Biochemist: An arginine flanked by a serine and a leucine marks this site on a NarL/FixJ family DNA-binding response regulator from Streptosporangiales.

The target is: MEAFQDPPLDDEWSSSVEQLTPRQLDVFFLLGKGMSTKQIAMRLTVTEHTVKAHTARILHVLGLESRLQAGLAAYVYKASMTGRRGESPNA

The starting minibinder is: NEDEEEIESEIDDLIETFEDLEEAFEMLAKAIKAFRKAEKSGDDAKVIRTMILLIFYIDRAKITVKNIAEIIREIRELERRERREEREED

Co-folded model of the target and the binder:
Amino acid sequence: MEAFQDPPLDDEWSSSVEQLTPRQLDVFFLLGKGMSTKQIAMRLTVTEHTVKAHTARILHVLGLESRLQAGLAAYVYKASMTGRRGESPNA
Amino acid sequence: NEDEEEIESEIDDLIETFEDLEEAFEMLAKAIKAFRKAEKSGDDAKVIRTMILLIFYIDRAKITVKNIAEIIREIRELERRERREEREED
Repeated sequence: MEAFQDPPLDDEWSSSVEQLTPRQLDVFFLLGKGMSTKQIAMRLTVTEHTVKAHTARILHVLGLESRLQAGLAAYVYKASMTGRRGESPNA
Repeated sequence: NEDEEEIESEIDDLIETFEDLEEAFEMLAKAIKAFRKAEKSGDDAKVIRTMILLIFYIDRAKITVKNIAEIIREIRELERRERREEREED
């Protein structure tokens, strides 16, 4: 039987979010909104190469394998920050 | 040349974006099956969680398709520009 693991809903990747630099954190949340590398580069006034480098570092630090996983992690992380007050993950 | 390098970069972006879409559909399919299983077992917490995942993955698939369309338009524009420049050089 293949290893069955729930995605980490716990604190492991969330405490690793604190290791991201401010710019990497910006990229992380924009991935959570579903923005493309080009859109993120335009928003932050950096090159696409720079965004790809930040994305690769985010994946490494959080132990994630894809932009989709990073986007879900950012979505869940933001919801946990606001869920007790706002109740909407879209804020 | 510069146009060929830009086109190759856009093709790389297209491939990566399509891989994101493939993953989103795969995860959506898995989330649908998990939702069905959670409903049958009466696990209300898992029903809610899988519903949130369904919503996330469908929204992400929609956004990703839009991004693919944008990249394809950019490649077409770069190819038109390259053809004009080649004609002018000849």

How do they meet?

Structural biologist: The binder's first helix pairs E16 and D20 with that arginine, target R67. Its second lays F56 and R60 against a patch of target glycines, leucines and a tyrosine. All the structures and outcomes here come from computation, without experimental testing. Each mutant is compared with its parent, the best design so far.

Biochemist: What does E16R+D20T+I52L+Y57G do?

Structural biologist: In the parent, E16 forms salt bridges with target K52 and R67, D20 also pairs with R67, I52 grazes Y75, and Y57 rests on L68. Predicted binding is much weaker. None of the replacements holds a steady contact. Removing both acids from R67 is a likely cause, though glycine may also loosen the second helix.

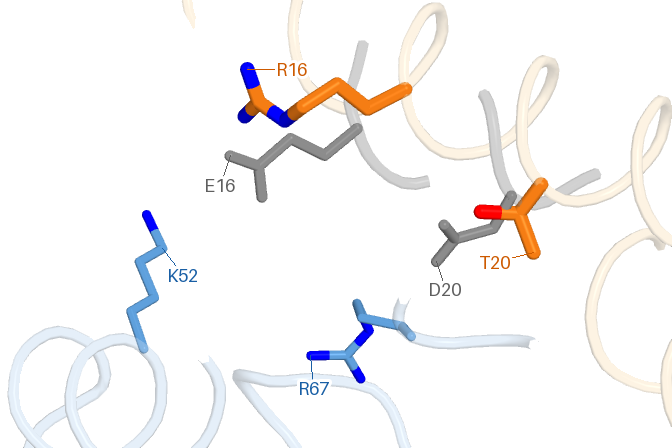
E16R and D20T beside target K52 and R67, with old side chains gray, new ones orange and target residues blue. These views use one predicted model apiece and draw its polar contacts as dashes; the description keeps to bonds found in a majority of the models.

Biochemist: And R49A+R60S, on the second helix?

Structural biologist: R49 touches target L9, while R60 hydrogen-bonds to the backbone of target L31 and G32 and covers G34 and L68. This pair weakens predicted binding. A49 loses contact and S60 only brushes L68, so the short replacements probably leave surface uncovered.

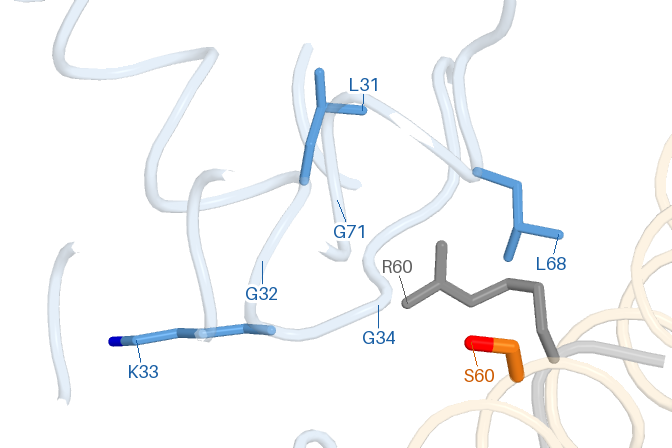
R60S with target L31, G32, G34 and L68.

Biochemist: What about T17L+K30R?

Structural biologist: Neither first-helix residue has a steady partner beforehand. Predicted binding is stronger, and this becomes the parent. L17 grazes target S36, R30 grazes target F4, and binder E16 gains a hydrogen bond to target T37. These small changes don't reveal which substitution matters.

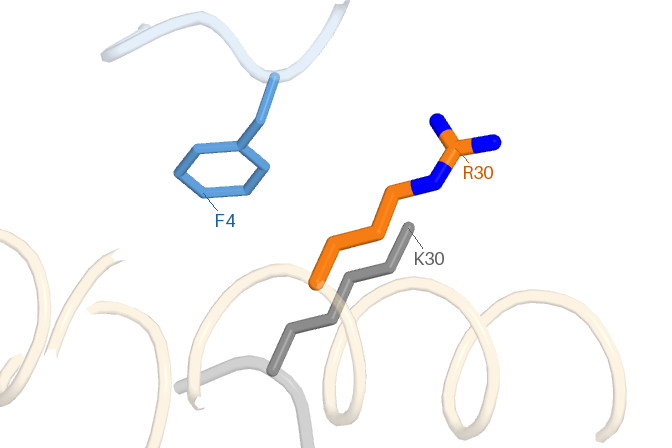
K30R near target F4.

Biochemist: How does D20K+R30V+R49A fare?

Structural biologist: D20 pairs with target R67, while R30 lightly touches target F4, and R49 target D6 and L9. Predicted binding is far weaker, with no reliable placement of the binder. Repulsion between the new lysine and R67 is plausible, but there are no trustworthy contacts to check.

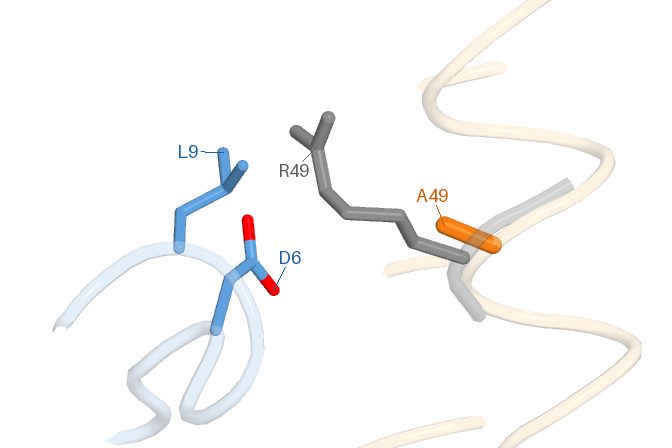
R49A near target D6 and L9, with the mutant laid onto the parent's pose.

Biochemist: What happens with E16Q+E74A?

Structural biologist: E16 engages target T37 and R67, and E74, on the second helix, forms a salt bridge with target K38. The result is weaker predicted binding. Q16 still leans on R67, but both salt bridges and the T37 hydrogen bond disappear, suggesting that charge matters at one or both positions.

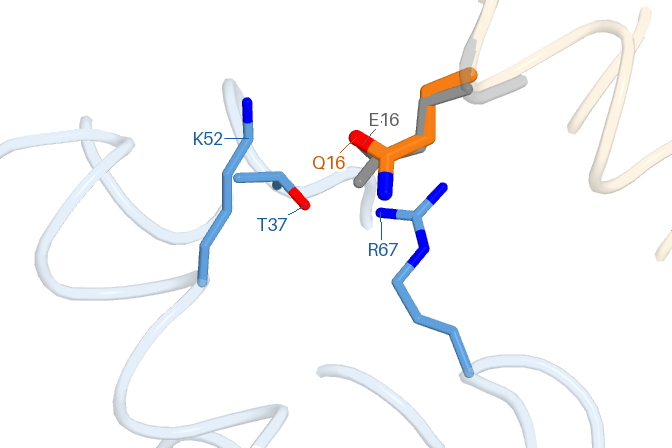
E16Q among target T37, K52 and R67.

Biochemist: And L17I+R49P?

Structural biologist: L17 skims target S36, and R49 skims target D6 and L9. Predicted binding is essentially unchanged, so the parent stays. I17 settles against S36 and P49 loses contact. Proline usually strains a helix, yet position 49 seems tolerant.

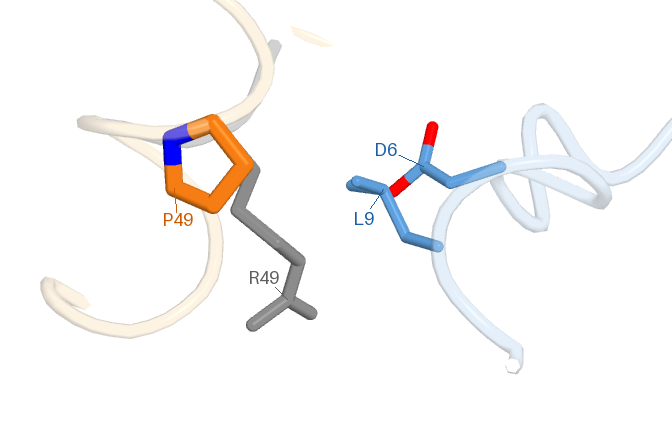
R49P beside target D6 and L9.

Biochemist: What comes of E23S+R60Q+N67H?

Structural biologist: All three original residues make hydrogen bonds to the target: E23 to S66, R60 to the L31 and G32 backbone, and N67 to Q39. Predicted binding becomes much weaker, and no dependable complex emerges. Disturbing several anchors together could explain it, but none can be singled out.

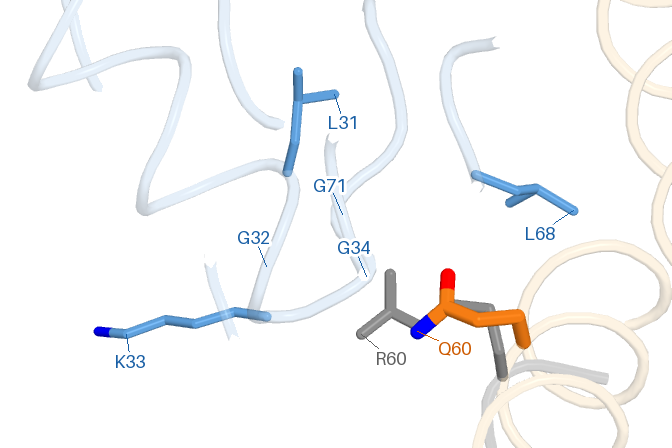
R60Q with target L31, G32, G34 and L68.

Biochemist: How about E23I+F56M?

Structural biologist: E23 contacts target S66 and L68, and the F56 ring lies across target G71, L72 and Y75. Here predicted binding is weaker. The binder shifts, I23 keeps its neighbours without the hydrogen bond, and M56 meets target L72 and V76. New contacts with target S36 and K38 apparently fail to offset that bond and the packing lost by binder L53 and R60.

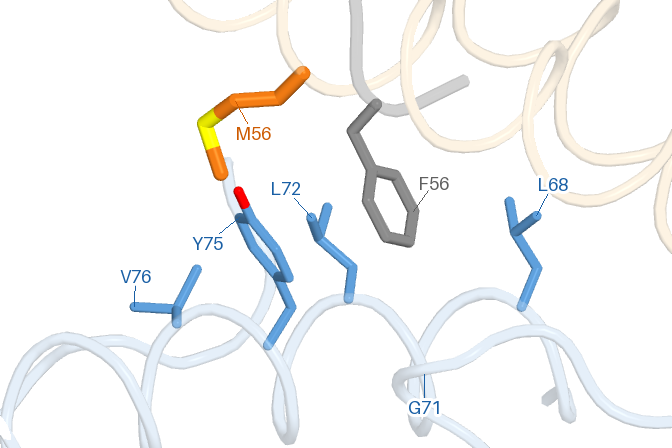
F56M against target G71, L72, Y75 and V76.

Biochemist: What does A24Y+F56L+R60A+N67Q give?

Structural biologist: A24 just reaches target L68, F56 and R60 cover the glycine and leucine patch, and N67 bonds to target Q39. Far weaker predicted binding follows, and the binder's position is uncertain. Tyrosine might crowd the interface while the smaller residues at 56 and 60 uncover it, though that is conjecture.

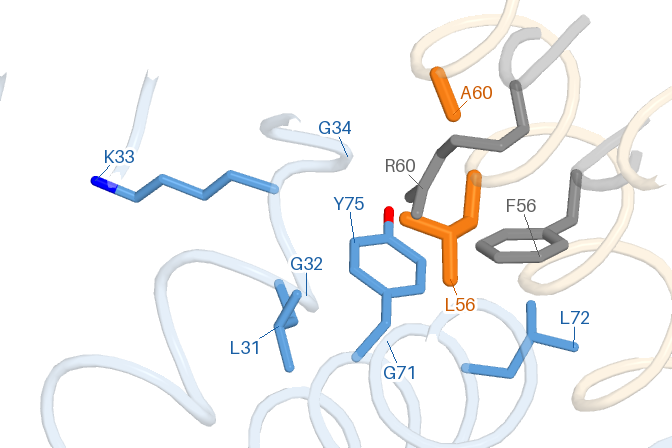
F56L and R60A with target G32, G34, G71, L72 and Y75.

Biochemist: And F18L+R60F+I71S?

Structural biologist: Binder F18 and I71 have no steady target contacts, while R60 has its backbone hydrogen bonds and lies over target G34 and L68. Predicted binding strengthens, and all three substitutions carry forward. F60 gives up the bonds but keeps the packing, binder A24 and M27 close onto L68, and E16 gains a backbone hydrogen bond with target R67. A flat ring plausibly suits the surface that glycine leaves open, although R60F isn't tested alone.

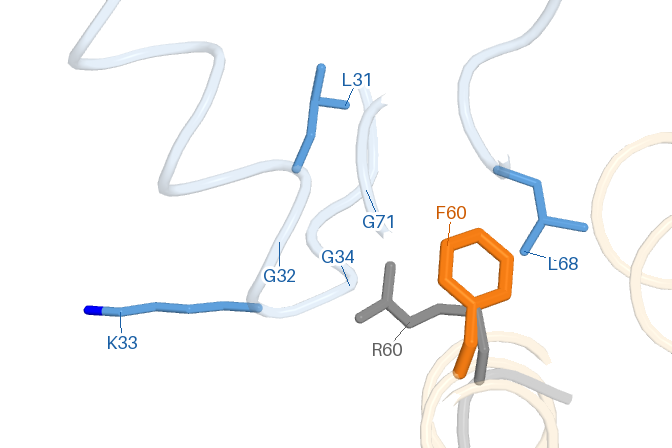
R60F with target G32, G34, L68 and G71.

Biochemist: What about D20Y+R49K+E74W?

Structural biologist: D20 and E74 pair with target R67 and K38 respectively, and R49 touches target L9. This mutant's predicted binding is much weaker. Y20 hydrogen-bonds to R67 and K49 pairs with target D6, but W74 finds no partner and binder E16 loses some hold on R67. Aromatic bulk seems a poor replacement for those acids.

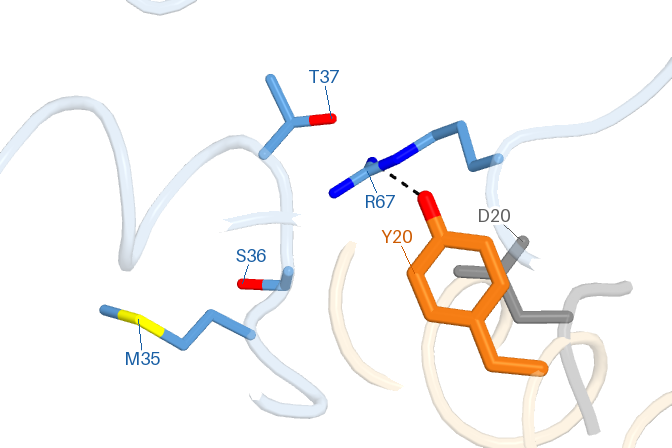
D20Y near target M35, S36, T37 and R67.

Biochemist: How does E16R+L53K+N67G turn out?

Structural biologist: E16 holds target T37 and R67, L53 sits against target P7 and L72, and N67 bonds to target Q39. Predicted binding weakens sharply. In a shifted pose, K53 pairs with target D10, G67 makes no contact, and R16 lies near the likewise positive target K52. Both mutants containing E16R fare badly, consistent with a preference for acid there.

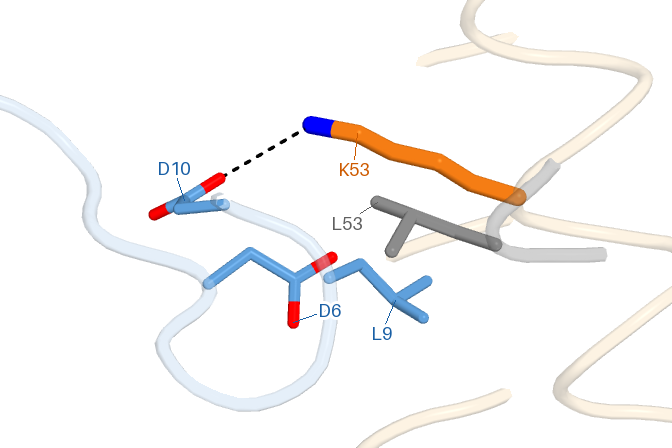
L53K near target D6, L9 and D10, with the parent laid onto the new pose.

Biochemist: And D13S+D20R+A24M?

Structural biologist: D13 sits near another acid, target E48, while D20 pairs with target R67 and A24 touches target L68. Predicted binding comes out weaker. The binder moves, S13 bonds to target S36, and M24 stays on L68. R20 reaches the backbone of target M35 but faces R67's positive charge. That repulsion, plus binder E23 losing its bond to target S66, probably outweighs the gains.

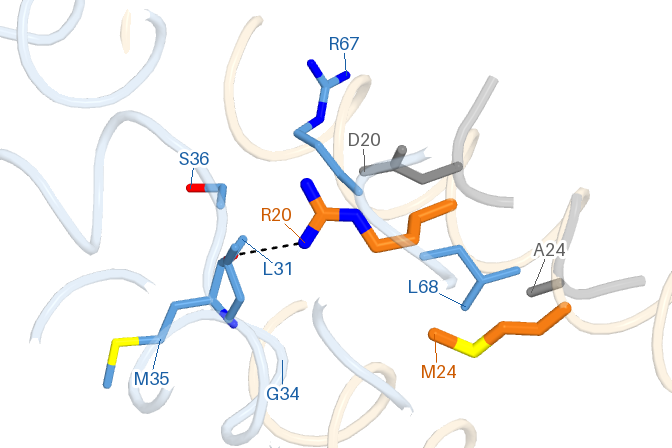
D20R and A24M with target M35, R67 and L68.

Biochemist: What does D20E+F60Y do?

Structural biologist: D20 has its salt bridge to target R67, and F60 covers target G34 and L68. Predicted binding is far weaker, despite the conservative chemistry. Y60 keeps similar contacts, but neither E20 nor binder E16 now forms a salt bridge with R67. The longer acid may spoil their shared geometry, though the added hydroxyl could contribute too.

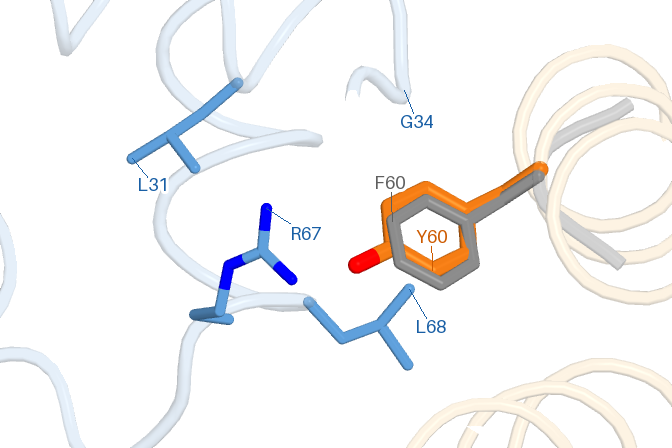
F60Y beside target L31, G34, R67 and L68.

Biochemist: What happens with D13G+F56I+T64L+E85G?

Structural biologist: D13 neighbours target E48, and F56 spans target L68, G71, L72 and Y75. Binder T64 and E85, on the second helix, lack steady partners. Stronger predicted binding makes this the new parent. The pose shifts, bringing I56 onto target V76, L64 onto target G34, and binder S9 to target K38 and E48, although binder E10 loses its salt bridge to K38. Relieved repulsion and new nonpolar packing may both help.

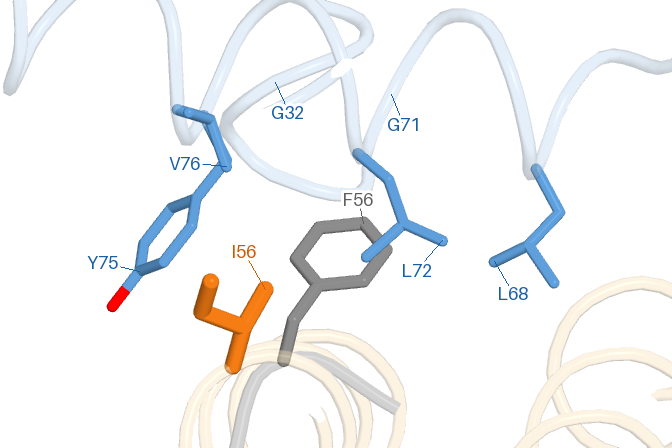
F56I among target L68, G71, L72, Y75 and V76.

Biochemist: And R49Y+E70D?

Structural biologist: R49 now pairs with target D6, and E70 grazes target Q39. Predicted binding stays about level, and the parent is kept. Y49 brushes target D6, P7 and L9, while D70 has no steady contact, so that salt bridge appears dispensable.

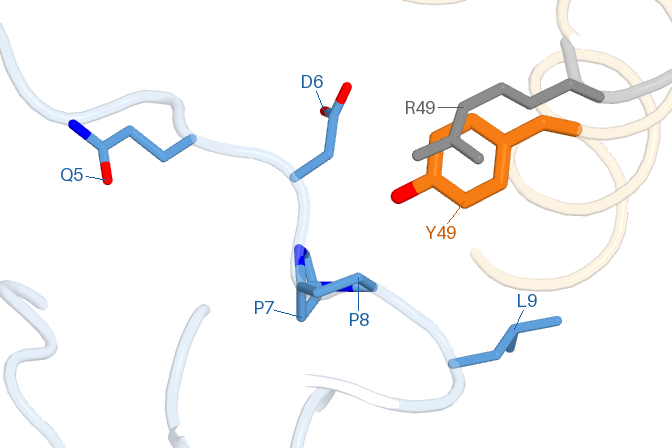
R49Y near target D6, P7 and L9.

Biochemist: Which design is best overall?

Structural biologist: The one combining T17L+K30R, F18L+R60F+I71S and D13G+F56I+T64L+E85G. Its predicted binding is much stronger than the starting design's, and its interface is modelled with confidence.

Its sequence is: NEDEEEIESEIDGLIELLEDLEEAFEMLARAIKAFRKAEKSGDDAKVIRTMILLIIYIDFAKILVKNIAESIREIRELERRERRGEREED

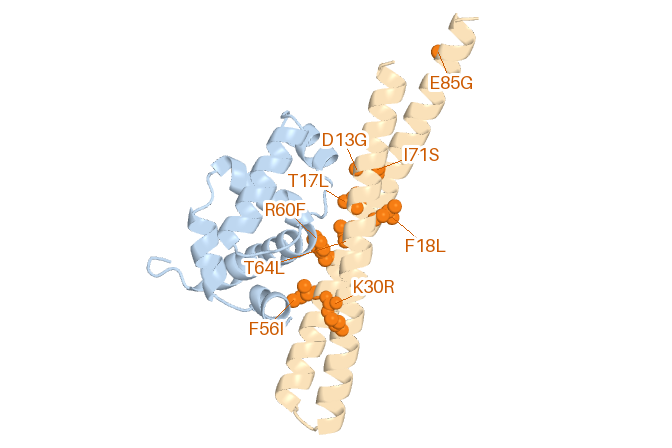
The whole final complex, with the target pale blue, the binder pale orange and side chains that differ from the start as orange spheres.

Biochemist: So what does this target want from a binder?

Structural biologist: On the first helix, the predictions favor glutamate at 16 and aspartate at 20, both paired with target R67. E23 supplies a hydrogen bond to target S66, nonpolar A24 and M27 cover target L68, and L17 rests on target M35 and S36.

On the second helix, they favor hydrophobic coverage: phenylalanine at 60 over target G32, G34, L68 and G71, with aliphatic side chains at 56, 63 and 64. Binder N67 adds hydrogen bonds to the backbone of target K33 and G34, while position 49 tolerates variety.

They disfavor neutralizing or reversing the acids facing R67, shrinking residue 60, and possibly keeping an acid at 13 near target E48. Even lengthening the acid at 20 is suspect. Because the substitutions all come in groups, each of these preferences remains an inference.